# Side-chain choices in a minibinder against ribosomal protein bL25

A histidine on a β-strand lies at the heart of this site on large ribosomal subunit protein bL25 from Betaproteobacteria, with nonpolar side chains around it and an arginine-rich helix to one side. An 82-residue helical minibinder was varied against this surface. All structures and binding effects described here were predicted by computation, and none is an experimental result.

Target sequence: MAIEVIATKRVLEGTGASRRLRRAGQTPAVVYGAGKEAVSITLDHNTMYYALKTEAFHNEVLELVIDGQKEQVKVAAFQNHPFKQLVLHIDFARV

Starting binder sequence: DSEEAYSIKMYLRNTLERVESPKTVYLIAKELIVEFFADDEKAVKELKKLMKEIVKIYSAGDKEKAYKLLDKAMKVMEKALQ

Backbone model:
């Protein structure tokens, strides 16, 4: 059974203050590849912070669930803050 | 805050180098800009303009000019994060 990643589709609009507060505890990410349009998503930060430390998360095909819709992806890249426990962004590539 | 700007710059540089689609690179850049700078509309507009140019120049093959413009974008981010 594949590792499951729960995500919410994002819209790049709205007020900065409200969005920043609302995203406390969230990590931005993008899903791309396989000839499909790129999709912007948000993920639970702590879940992703610890998942990214595991070998399985990086090596296995993941089941990405975006608002109840499933896709198979792999982690393509990620960026951590250099000294804070903060994941800045994650890229997922469709398989 | 200068460390945050540097981290964002390096992620964008790595994205330019890894992601083949210029459209997708720019999408990733827009998401980071909105995520971290949305309270500063002036910074958002300037950073979007710079990133659009950076992506265009990089995809045209002039990596050195793109990196110089990315350093300029980092300075805008540093100021906005103060």
């Amino acid at each position: 059974m594949a590792i499951e990643v729960i995500a919410t589709k994002r819209v790049l609009e709205g007020t900065g203050a409200s969005r920043r507060l609302r995203r406390a505890g969230q990590t931005p990410a993008v899903v791309y590849g396989a000839g499909k349009e790129a999709v912007s998503i948000t993920l639970d930060h702590n879940t992703m912070y610890y998942a990214l430390k595991t070998e399985a998360f990086h090596n296995e095909v993941l089941e990405l669930v975006i608002d109840g819709q499933k896709e198979q992806v792999k982690v393509a890249a990620f960026q951590n803050h250099p000294f804070k426990q903060l994941v800045l962004h994650i890229d997922f590539a469709r398989v | 805050d200068s460390e945050e700007a540097y981290s964002i710059k390096m992620y964008l540089r790595n994205t330019l180098e890894r992601v083949e689609s210029p459209k997708t690179v720019y999408l990733i850049a827009k998401e980071l800009i909105v995520e971290f700078f949305a309270d500063d509309e002036k910074a958002v507009k300037e950073l979007k303009k710079l990133m659009k140019e950076i992506v265009k120049i990089y995809s045209a093959g002039d990596k050195e000019k793109a990196y110089k413009l990315l350093d300029k974008a980092m300075k805008v981010m540093e100021k906005a994060l103060q």

Each design carried one binder substitution and was compared with the parent sequence, meaning the best binder up to that point. Only substitutions that ranked better were carried forward.

## 1. V19W

V19W ranked worse than the parent sequence. Binder Val19, in the loop between the first two helices, had rested against target Tyr32. The tryptophan design could not be placed reliably, so crowding by the much larger side chain is only a possible explanation.

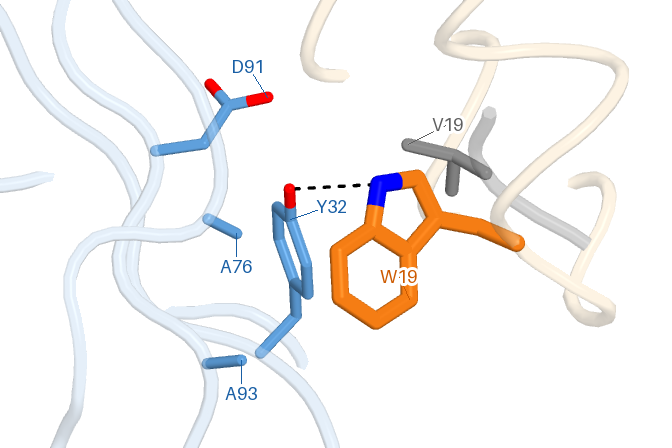
V19W near target Tyr32, Ala76 and Asp91, with the old side chain in gray, the new one in orange and target residues in blue. Dashes in these pictures mark polar contacts in a single prediction; the discussion ignores those that don't recur across predictions.

## 2. Y11K

Y11K left the ranking about unchanged. On the binder's first helix, Tyr11 had lain against target Phe78, Gln79 and His89 and hydrogen-bonded to His89 and Asp91. Lysine kept the Gln79 contact and formed a salt bridge with Asp91. That charge pair may have offset the losses, which included the bridge between binder Glu31 and target Arg10.

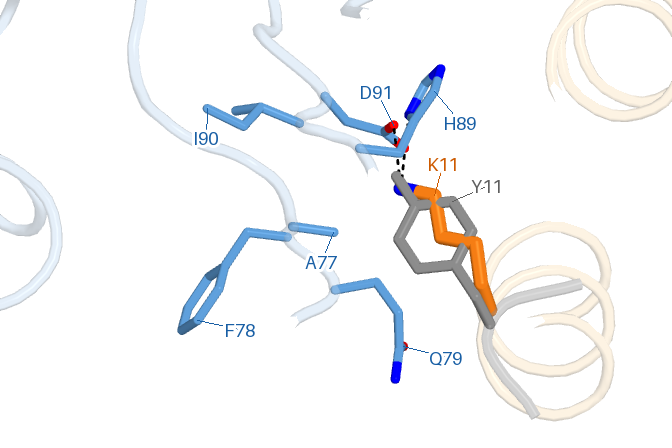
Y11K beside target Phe78, Gln79, His89 and Asp91.

## 3. D39N

The D39N design ranked about level with the parent sequence. Asp39, in the loop after the binder's second helix, had touched target Gly16 and Ala17, hydrogen-bonded to the Ala17 backbone and paired with Arg20. Neutral asparagine held no lasting contact, which suggests that these interactions contributed little.

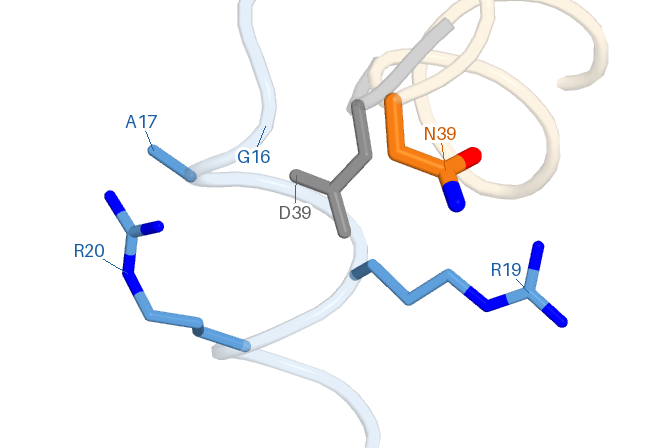
D39N with target Gly16, Ala17, Arg19 and Arg20.

## 4. I28N

With I28N, the binder ranked worse. Its Ile28, on the second helix, had nestled against target Val30 and Tyr32. No dependable arrangement emerged for asparagine, whose polar amide was probably a poor match for that hydrophobic patch.

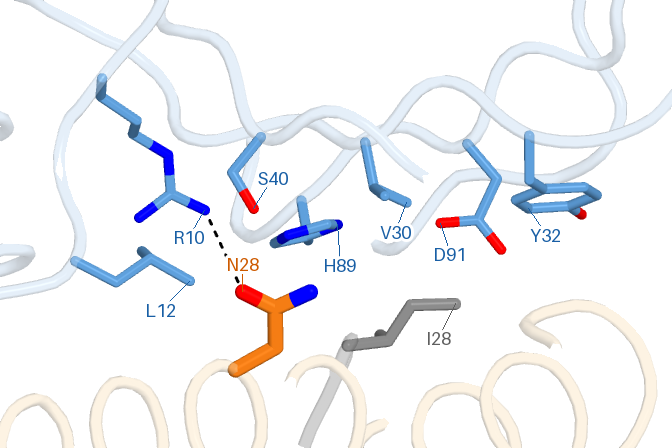
I28N among target Val30, Tyr32, Ser40 and His89.

## 5. Y11Q

Y11Q ranked worse. It removed the binder ring that had met target Phe78, Gln79 and His89, along with the hydroxyl available for hydrogen bonding. The resulting complex was too uncertain to interpret, and since lysine had been tolerated, loss of the ring alone did not explain the outcome.

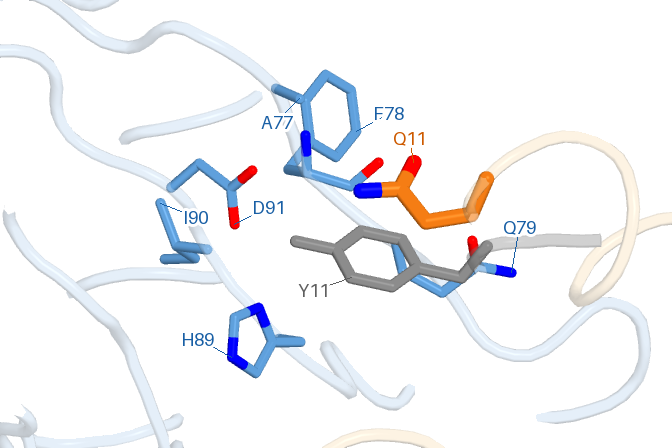
Y11Q near target Phe78, Gln79, His89 and Asp91.

## 6. I28R

The design carrying I28R ranked worse than the parent sequence. A long, charged side chain replaced the isoleucine facing target Val30 and Tyr32, and the binder's position became uncertain. Burying a charge is costly, which may have counted against arginine here.

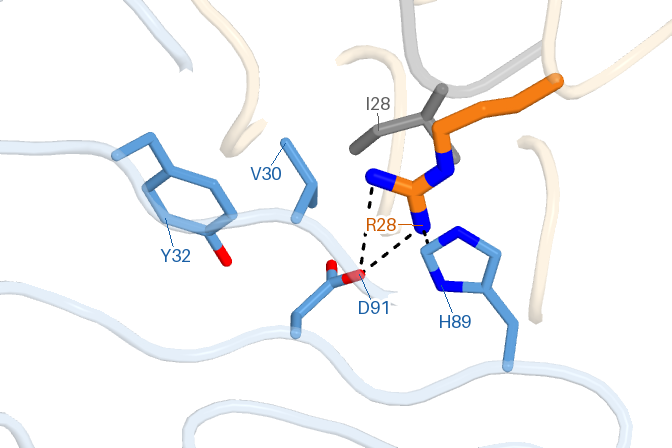
I28R alongside target Val30, Tyr32, His89 and Asp91.

## 7. E31R

E31R, a charge reversal on the second helix, ranked worse. Binder Glu31 had formed a salt bridge with target Arg10 and hydrogen bonds with Ser40 and His89. The new contacts could not be established, but arginine would plausibly repel Arg10 and could not replace glutamate as a hydrogen-bond acceptor.

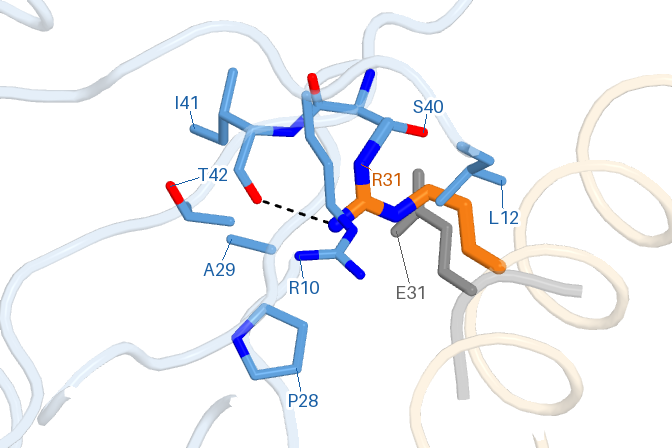
E31R with target Arg10, Pro28 and Ser40.

## 8. Y11N

Y11N made no appreciable difference to the ranking. Binder Asn11 gave up tyrosine's contacts with target Phe78, His89 and Asp91, but touched Gln79 and hydrogen-bonded to it. Elsewhere, binder Glu4 reached target Pro82 while binder Leu27 left target Ala38. The contacts did not reveal why asparagine was tolerated when the similar glutamine was not.

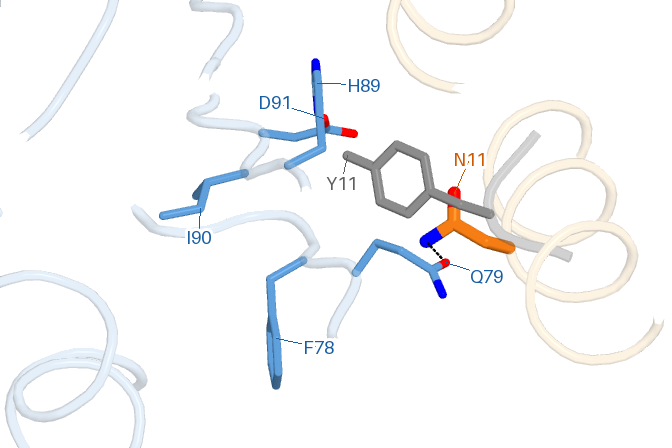
Y11N next to target Phe78, Gln79, His89 and Asp91.

## 9. E35T

After E35T, the binder ranked about the same. Glu35, late in its second helix, had leaned on target Pro28 and formed a salt bridge with Arg23. The shorter threonine only grazed Ser18, Arg22 and Pro28, so the salt bridge was apparently dispensable.

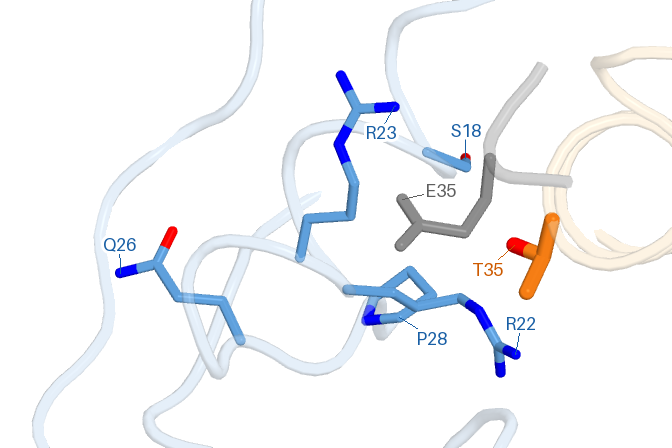
E35T near target Ser18, Arg22, Arg23 and Pro28.

## 10. I28F

I28F ranked worse. Phenylalanine preserved the hydrophobic character of the binder position facing target Val30 and Tyr32, yet gave no trustworthy model of the complex. Taken with asparagine and arginine, this suggested that the patch needed isoleucine's size and shape as well as its nonpolar surface.

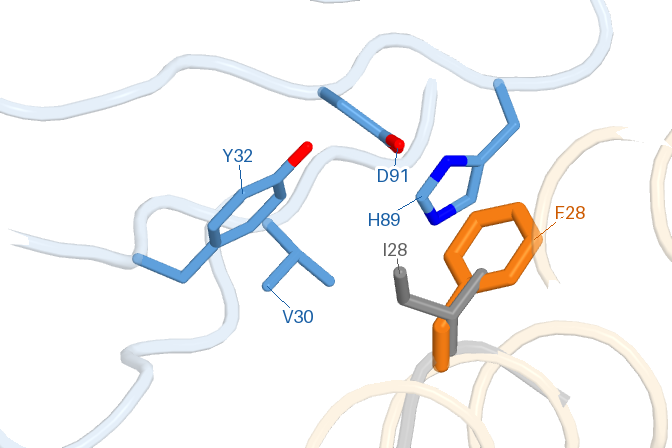
I28F laid onto the parent sequence's pose, beside target Val30, Tyr32 and His89.

## 11. V19Y

The V19Y substitution produced a design that ranked worse. What replaced the contact between binder Val19 and target Tyr32 remained unresolved. Both tyrosine and tryptophan had now fared poorly, consistent with a loop position that had little room for an aromatic ring.

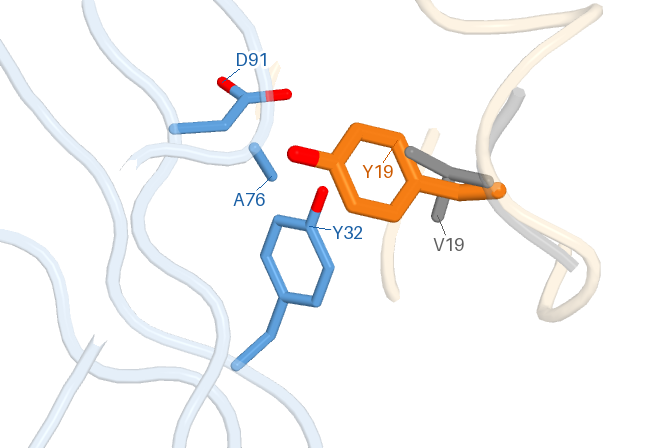
V19Y superimposed on the parent sequence's pose, with target Tyr32, Ala76 and Asp91.

## 12. K23Q

K23Q ranked roughly on a par with the parent sequence. Binder Lys23, early in the second helix, had paired with target Glu37, whereas glutamine found no consistent partner. Salt bridges exposed to water often bring little net benefit, as may have been true here.

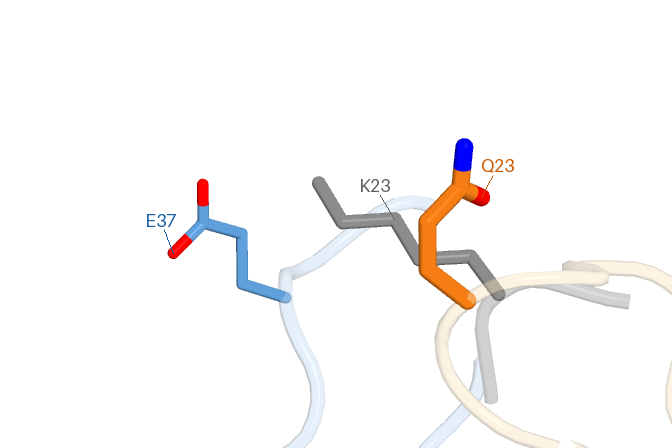
K23Q opposite target Glu37.

## 13. L32R

Introducing L32R made the design rank worse. Leu32, on the binder's second helix, had pressed against target His89, the central histidine. The arginine design had no well-defined placement, perhaps because a bulky cation was hard to accommodate in the middle of the interface.

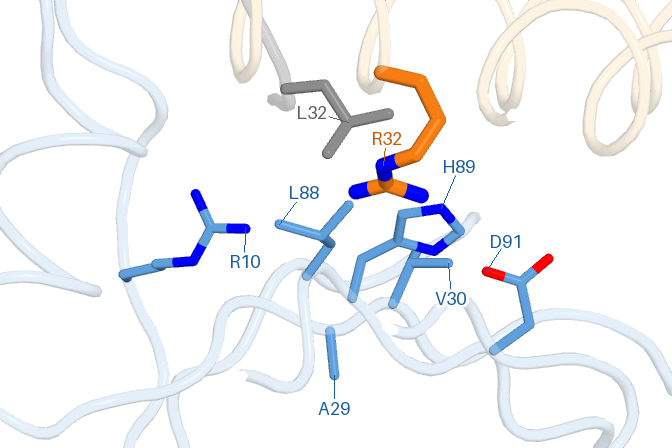
L32R among target Val30, Leu88, His89 and Asp91.

## 14. E35F

E35F ranked far better, and this design became the parent sequence. Binder Phe35 gave up glutamate's salt bridge with target Arg23 and settled against Leu21, Arg22, Pro28 and Leu88, with a backbone hydrogen bond to Arg22. The ring probably buried nonpolar surface that neither glutamate nor the small threonine could cover.

The whole binder also shifted. Its Glu4 gained a hydrogen bond to target His81 and contacts with Pro82 and Phe83, while its Glu3, Arg18 and Leu27 parted from target Phe83, Ala77 and Ala38, respectively. Some of the gain may have come from this repositioning.

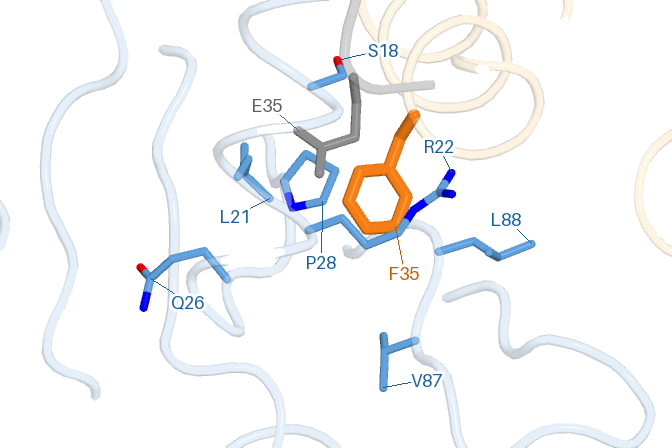
E35F with target Leu21, Arg22, Pro28 and Leu88.

## 15. A38L

A38L ranked far worse than the new parent sequence. In that parent, the backbone of binder loop residue Ala38 had hydrogen-bonded to target Arg19. Leucine merely brushed Leu12, Gly14, Arg19 and Arg22. The binder moved again, separating its Ile8 from target Leu88 and its Lys30 from target Glu13, so the extra bulk may have disturbed the fit well beyond the loop.

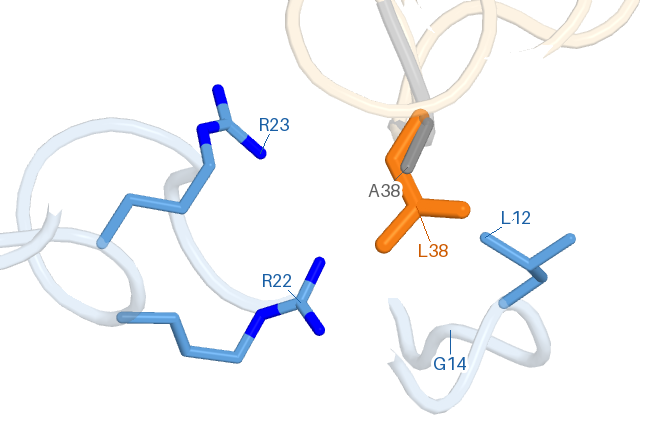
A38L, with the old binder laid onto the new pose, near target Leu12, Gly14 and Arg22.

## 16. V34E

The V34E design ranked better, so the substitution joined E35F in the parent sequence. Binder Val34, on the second helix, had touched target Gly14 and Thr15. Glutamate stayed against Gly14 and hydrogen-bonded to its backbone. A carboxylate suits an accessible backbone amide, a likely source of the improvement.

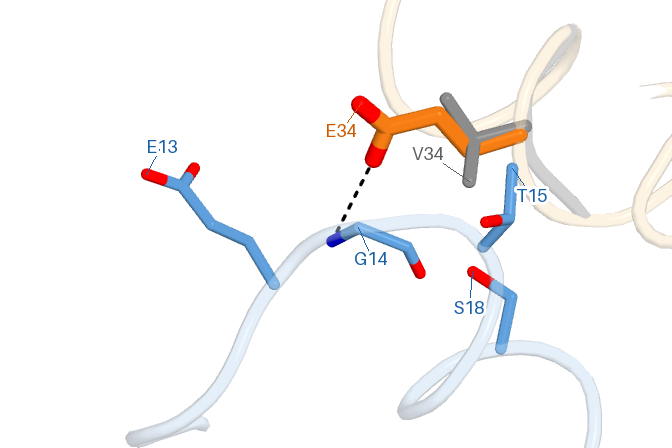
V34E beside target Glu13, Gly14, Thr15 and Ser18.

## 17. R18L

With R18L, the design ranked far worse. In the parent sequence, Arg18 at the end of the binder's first helix had hydrogen-bonded to target Tyr32 and formed a salt bridge with Asp91. Leucine's side chain could supply neither interaction, and the prediction did not settle on a complex.

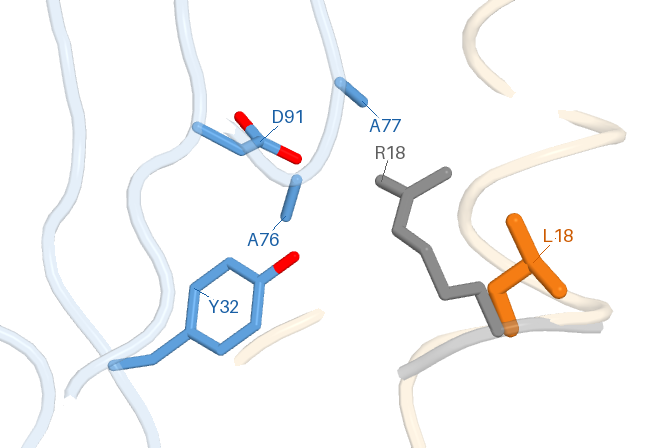
R18L near target Tyr32, Ala76, Ala77 and Asp91.

## 18. R18V

R18V also ranked far worse, leaving the binder's placement in doubt. Two nonpolar residues of different sizes had now fared alike, pointing to the importance of arginine's reach, charge and hydrogen bonding toward target Tyr32 and Asp91.

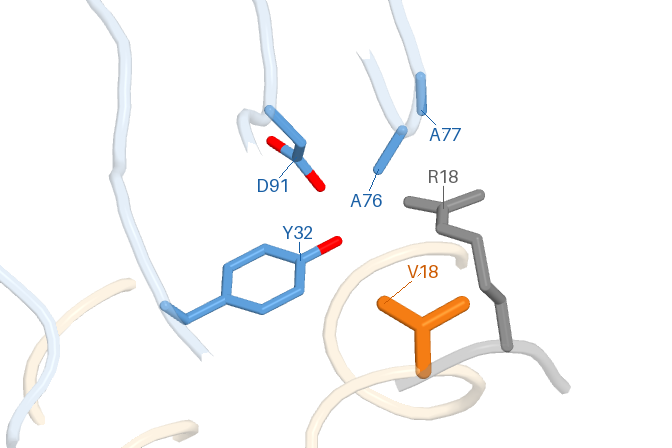
R18V with target Tyr32, Ala76, Ala77 and Asp91.

## 19. E3L

E3L ranked better and was kept. Near the start of the binder's first helix, leucine lay against target Pro82 as glutamate had, presumably offering a better match for the nonpolar proline ring. Binder Tyr11 also gained contact with target His89, while binder Ser7 lost a hydrogen bond to target Gln79.

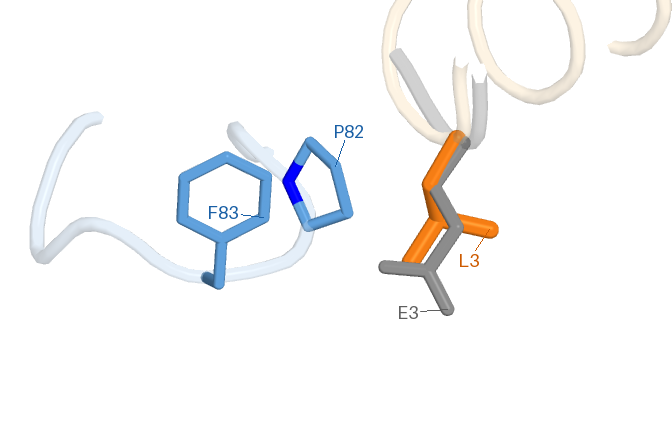
E3L next to target Pro82 and Phe83.

## The resulting binder

The best design overall combined E3L/V34E/E35F. It ranked far better than the starting sequence, and its interface was predicted with confidence.

Final binder sequence: DSLEAYSIKMYLRNTLERVESPKTVYLIAKELIEFFFADDEKAVKELKKLMKEIVKIYSAGDKEKAYKLLDKAMKVMEKALQ

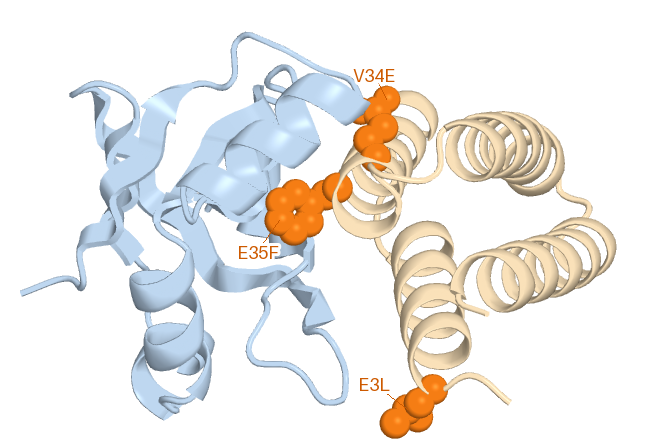
The final complex, with the target in pale blue, the binder in pale orange and the E3L/V34E/E35F side chains as orange spheres.

## What this target wants from a binder

The predictions favored a second helix with well-fitted hydrophobic side chains: Ile28 against target Val30 and Tyr32, Leu32 against target His89, and Phe35 against target Arg22, Pro28 and Leu88. They also favored a compact valine at binder position 19 and leucine at position 3.

Among polar residues, they preferred binder Glu31 for hydrogen bonds to target Ser40 and His89, and binder Glu34 for the target's Gly14 backbone. Binder Arg18 was strongly preferred over nonpolar replacements, although its links to target Tyr32 and Asp91 were not evident in the final model. Before the binder shifted, its position 11 accepted lysine or asparagine but not glutamine, and its charges at 23 and 39 were dispensable.

The binder changes that the predictions disfavored included large aromatics at 19, polar, charged or aromatic replacements at 28, arginine at 31 or 32, and leucine in place of the small alanine at 38.